Our target is RelG, a toxin from a bacterial toxin-antitoxin system. The site we are looking at spans arginine-rich strands and the loops around them, including the end of the chain.

Here is the target's sequence: MTSYRVEFTTAAAKEIRKLDAQIRRRILVGIAELEREPRPPGVRKLSGYDNAWRVRIGDYRVLYEVIDDQVLVTLVRVAHRRDVYEI

The binder is a nanobody of 118 residues, and it starts out like this: EVQLVESGGGVVQPGRSLRLSCAASGFLIDDFSMHWVRQAPGKGLEWIGNIDDDGDTYYNPSLKSLVTISRDDSTNTLYLQMNSLRAEDTAIYYCARDDFYRKKLAYWGKGTLVTVSS

This is the structural model for those sequences.
Amino acid sequence: MTSYRVEFTTAAAKEIRKLDAQIRRRILVGIAELEREPRPPGVRKLSGYDNAWRVRIGDYRVLYEVIDDQVLVTLVRVAHRRDVYEI
Amino acid sequence: EVQLVESGGGVVQPGRSLRLSCAASGFLIDDFSMHWVRQAPGKGLEWIGNIDDDGDTYYNPSLKSLVTISRDDSTNTLYLQMNSLRAEDTAIYYCARDDFYRKKLAYWGKGTLVTVSS
């Protein structure tokens, strides 16, 4: 059984630091589970991207990439489902 | 390749209703937040609302009583229903998809023109 390394982009790290403590802990627990299973039950590979995966944790969405050759998960985005995106 | 094509615009009389469509290809619309945005002549972009990946809708408060956003996942099509149209609703209407990597609305259609006139 292979354990994946988890890395964070600068953007994802900033987004996690801004979360309330309770929400941040819940999200970090979910992220740590990706180390053992980077494609958990119910996960969906996002269409229109080559290597993007999304898990839902409450009202939050965690976007990540899986690089099997490097045994690596890269967290790209942590966002609330209602976050406003720049036009 | 991501493509968005709006349709359903045209000339309508004040007080009437109109439904716009946005045909999407290259991705599944239920994977993303899909948005409607409009631009009246000589004005900036005005966000109308969105439908998120769970299917919940959110609207610009100034427009919420006039518009309804929906989608049909089987045809990969986004809709905007507009009611009680007024002259000030004359605009080019765009559908747009988010880009999670850059946290912006990065993919846009060419728009469809709605003219509300007697």

Every structure and outcome here comes from computation, and none from the bench. We number residues sequentially along each chain, with no antibody scheme, and each step makes a mutation in the running best.

We begin in CDR3 with F100Y. The phenylalanine rests against the target's L46, L63 and Y85, and its backbone hydrogen-bonds to R77. Bottom line on F100Y: predicted binding is about the same, so we keep the starting design. Tyrosine preserves those contacts and adds a backbone hydrogen bond to target Y49, apparently for little gain.

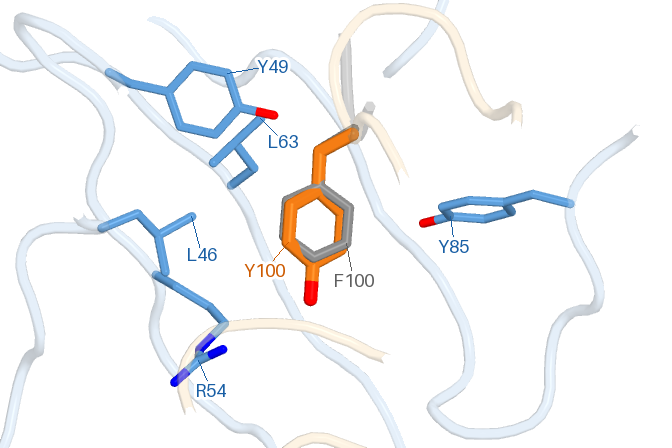
F100Y near target L46, Y49, L63 and Y85, with the old side chain gray, the new one orange and target residues blue. Only one of the repeated predictions is pictured each time, with dashes for its possible hydrogen bonds; some don't hold up in repeat predictions, and the text doesn't count them.

Next is D98M, at a CDR3 aspartate lying against target Y85. Following D98M, the complex is predicted to be more stable, and we carry the mutation forward. Methionine touches the same tyrosine, while binder K103 gains contact with target D83 and binder F100 leaves Y85. An uncharged side chain probably suits that aromatic neighbor better than a carboxylate does.

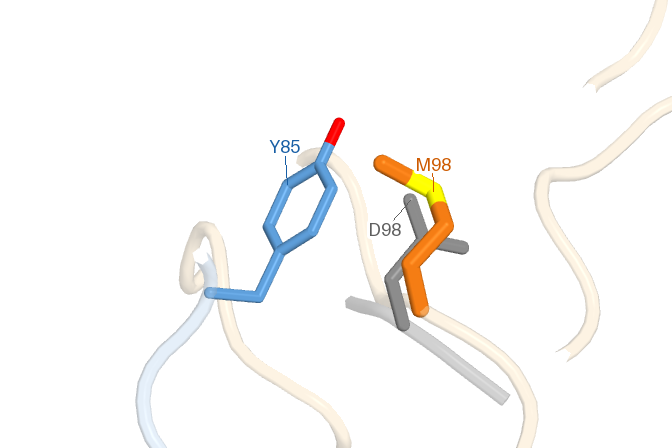
D98M beside target Y85.

Now take L105G. This CDR3 leucine touches target Y85 and makes a backbone-to-backbone hydrogen bond with E86. The predicted verdict on L105G is reduced binding, so leucine stays. Glycine only grazes target E86 and I87, and other contacts shift, with binder H35 meeting Y85 and I87. Glycine's flexibility may loosen the backbone pairing.

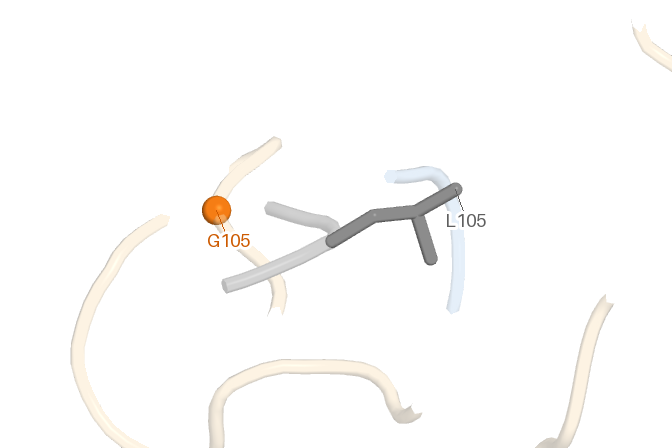
L105G, with the old binder laid onto the new pose.

K103E reverses a charge in CDR3, where lysine forms salt bridges with target E15 and D83 and touches R77, A79 and Y85. Carrying K103E, the binder is predicted to bind far worse than the running best. Glutamate does pair with R77, but it loses the lysine's bridges and sits near the negative E15, which likely outweighs that gain.

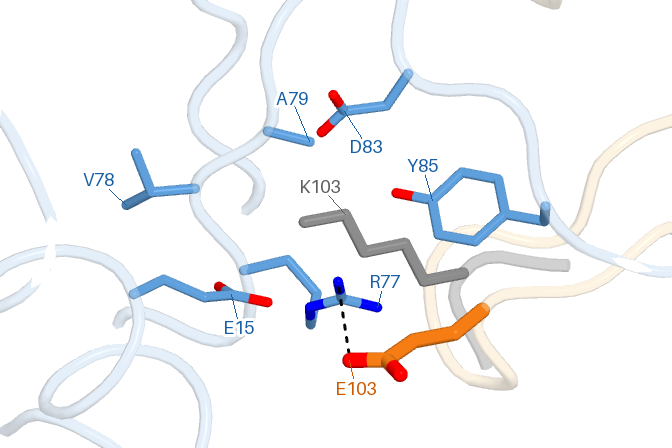
K103E among target E15, R77, D83 and Y85.

Y101F removes a hydroxyl from CDR3. The tyrosine nestles among target Y49, A52, L63, E65 and V76, and hydrogen-bonds to E65. With Y101F, the binder is expected to attach far less firmly. The ring still meets Y49, L63 and V76, but A52 and E65 drop away, suggesting that the hydroxyl's bond to E65 is an important anchor.

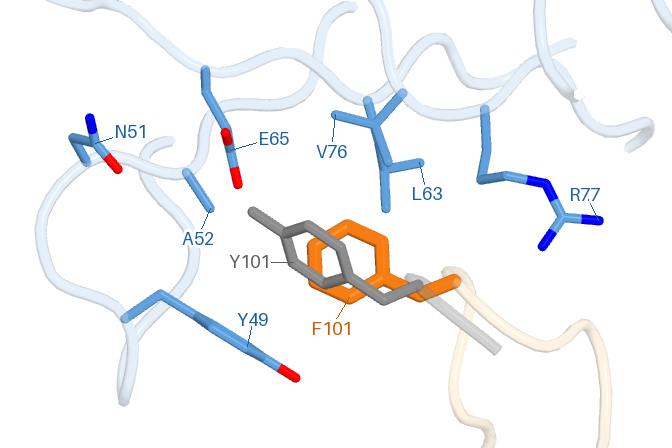
Y101F among target Y49, A52, L63, E65 and V76.

We return to F100Y, now with M98 in place. Here the phenylalanine touches target L46, R54 and L63, with backbone hydrogen bonds to Y49 and R77. Bottom line on F100Y this time: improved predicted binding, and a new running best. Tyrosine retains only the backbone bond to Y49, so the contacts don't explain the gain. Notice that the same mutation can fare differently once a neighbor has changed.

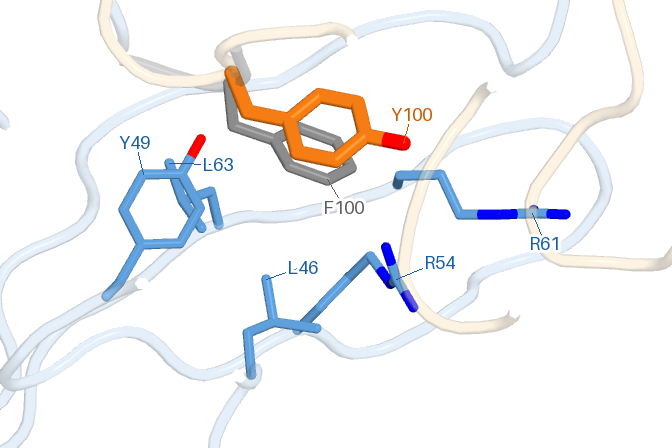
F100Y near target L46, Y49, R54 and L63.

Next door, Y101T replaces the tyrosine that bonds to target E65 and fits against Y49, A52, L63 and V76. Following Y101T, the modelled complex is far less stable. Only a backbone hydrogen bond to target R77 survives at this position. Threonine has a hydroxyl, but it is presumably too short to reach E65 or fill the ring's space.

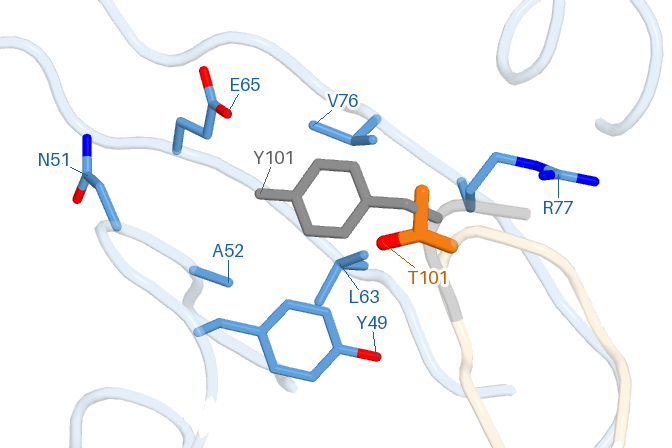
Y101T among target Y49, L63, E65, V76 and R77.

Over in CDR2, D53K changes an aspartate that forms salt bridges with target R54, R56 and R61. The computed verdict on D53K is sharply reduced binding. Lysine still touches R54, but the bridges are gone and its positive charge lies close to R54 and R61. Attraction has probably turned into repulsion.

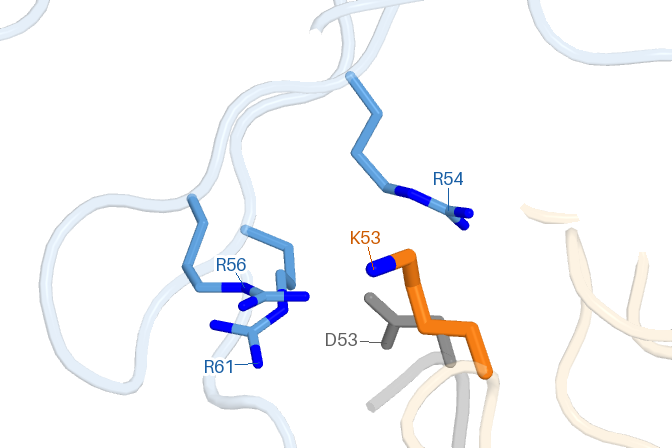
D53K facing target R54, R56 and R61.

K104Y takes us to a CDR3 lysine that leans on target E86. Carrying K104Y, the binder is predicted to bind worse than the running best. Tyrosine also touches E86, and some contacts appear elsewhere, including binder Y100 with target L46 and Y49. The contacts show no clear cause, though losing a positive charge near E86 may matter.

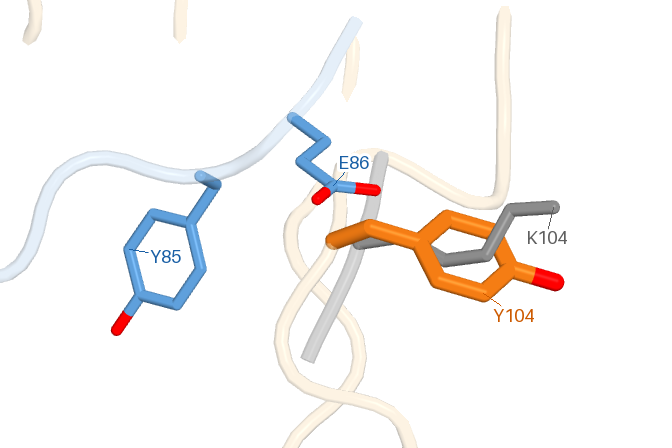
K104Y beside target Y85 and E86.

Now consider D54K, at a CDR2 aspartate bridging to target R56, R61 and R81. With D54K, the binder is expected to attach about as firmly, and the running best stands. Lysine lies against R56, loses the bridges and comes near the positive R81. The contacts don't explain this tolerance, but they warn us that a salt bridge in a model can be dispensable.

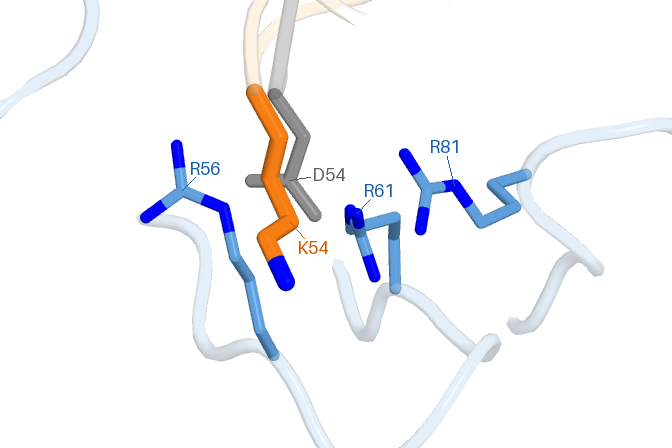
D54K facing target R56, R61 and R81.

In CDR1, F32R replaces a ring resting on target S47 and Y49. Bottom line on F32R: much poorer predicted binding. Arginine keeps contact with Y49 and hydrogen-bonds to the backbone of S47. Even so, a flexible, positive side chain is probably a poor substitute for a flat, nonpolar one at this arginine-rich site.

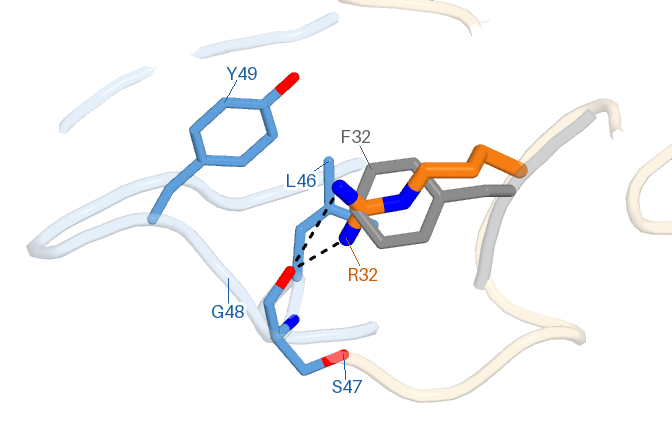
F32R beside target S47, G48 and Y49.

R97D changes a CDR3 arginine that only brushes target G48 and Y49. Following R97D, the complex is predicted to be far less stable. Aspartate makes no consistent contact with the target. So little lost contact hardly accounts for so large an effect, and the arginine may instead help hold CDR3 in shape.

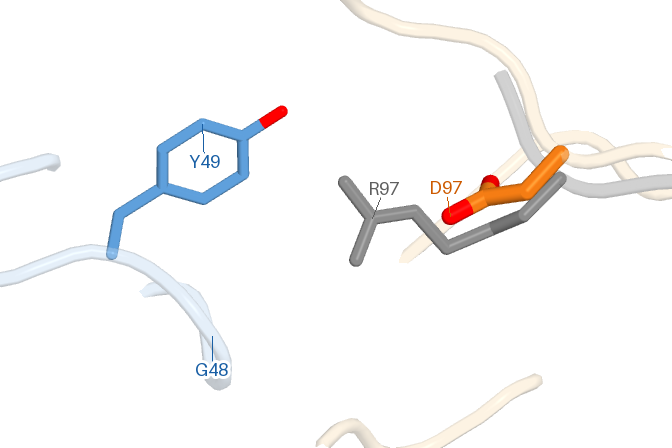
R97D near target G48 and Y49.

Then comes L28F in CDR1, where leucine touches target S47 and hydrogen-bonds to it through the binder's backbone. The predicted verdict on L28F is essentially unchanged binding, so we keep leucine. Phenylalanine makes the same contacts, as we might expect if the backbone does most of the work here.

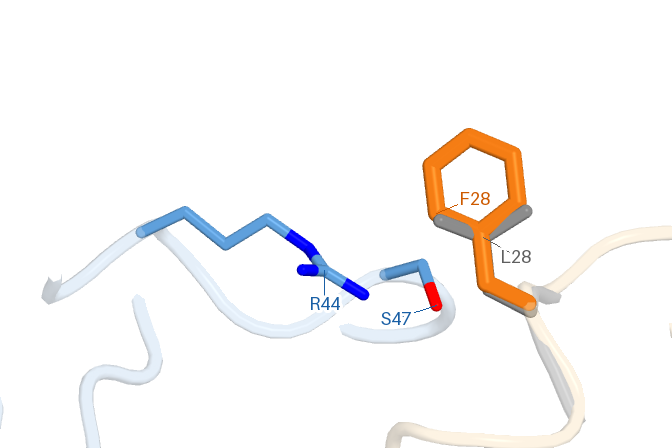
L28F near target R44 and S47.

Nearby is D31Y. This CDR1 aspartate forms a salt bridge with target R44, touches L46, and hydrogen-bonds to both the side chain and backbone of S47, while its own backbone bonds to R54. Carrying D31Y, the binder is predicted to bind far worse than the running best. It can no longer be placed reliably on the target, so its new contacts are unknown. Plausibly, a bulky neutral ring cannot sustain that close polar network.

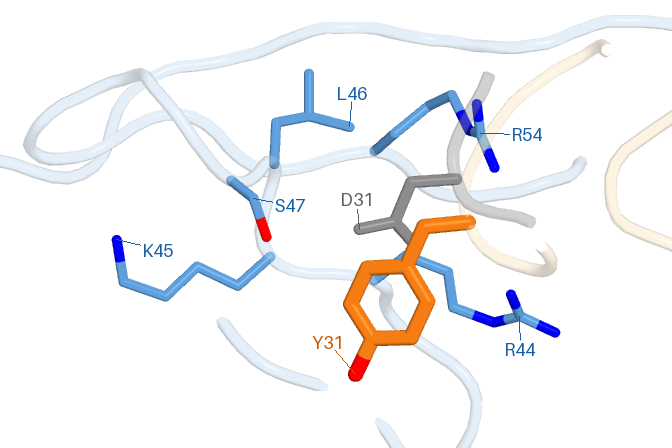
D31Y with target R44, L46, S47 and R54.

M98P revisits the CDR3 methionine, which by now just skims target Y49. With M98P, the binder is expected to attach more firmly, and proline joins the running best. It sits against target Y85, as binder H35 now does too. Binder Y100 regains target L46 and R77, although binder K103 loses its bridge to E15. Proline is uncharged like methionine, and its rigidity may also steady the loop.

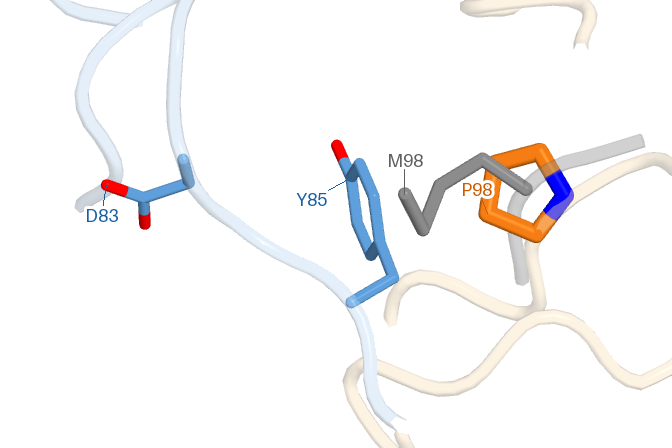
M98P near target D83 and Y85.

K104R swaps one positive side chain for another at the CDR3 lysine touching target E86. Bottom line on K104R: predicted binding is about the same, and lysine stays. Arginine adds a salt bridge to E86 with no evident benefit. Taken with the tyrosine result, this suggests that either positive residue serves here.

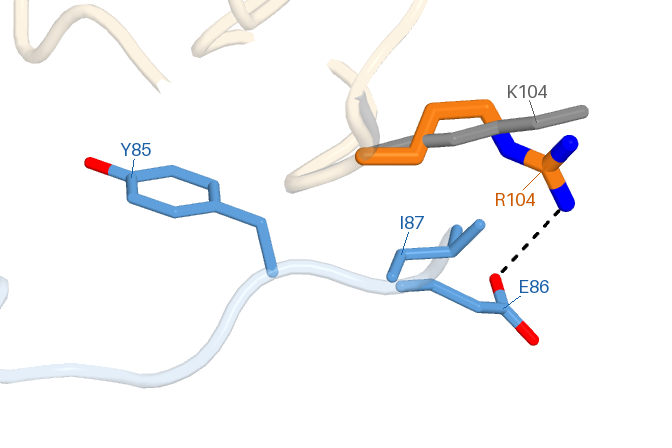
K104R beside target Y85, E86 and I87.

Our best design overall, then, is D98P/F100Y. It is predicted to bind far better than the start, and its interface is modelled with confidence.

Here is its sequence: EVQLVESGGGVVQPGRSLRLSCAASGFLIDDFSMHWVRQAPGKGLEWIGNIDDDGDTYYNPSLKSLVTISRDDSTNTLYLQMNSLRAEDTAIYYCARPDYYRKKLAYWGKGTLVTVSS

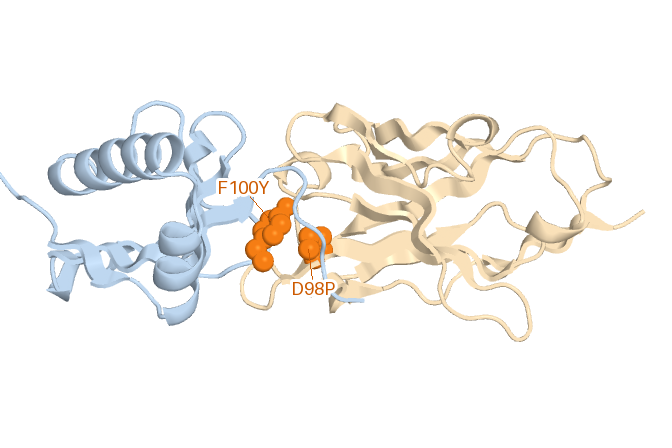
The whole final complex, with the target pale blue, the binder pale orange and the D98P/F100Y side chains as orange spheres.

So what does RelG want from a binder? The predictions favor acidic side chains facing its arginines, above all binder D31 at target R44 and S47, and binder D53 at target R54, R56 and R61. They favor aromatic rings too, with binder F32 against target Y49, and binder Y101 covering target L63 and V76 while its hydroxyl reaches E65.

Elsewhere in the binder's CDR3, they favor arginine at 97 and an uncharged residue at 98, with proline the best of those tried. Tyrosine at 100 helps with methionine at 98 and is retained with proline. Near the target's D83 and E86, they favor positive side chains at binder positions 103 and 104, followed by a leucine whose backbone pairs with E86.

Binder positions 28 and 54 tolerate the changes tried. What the predictions tell us to avoid is reversing the charge at 53, 97 or 103, putting tyrosine at 31 or 104, trading the ring at 32 for arginine, placing glycine at 105, or stripping Y101 of either its hydroxyl or its ring.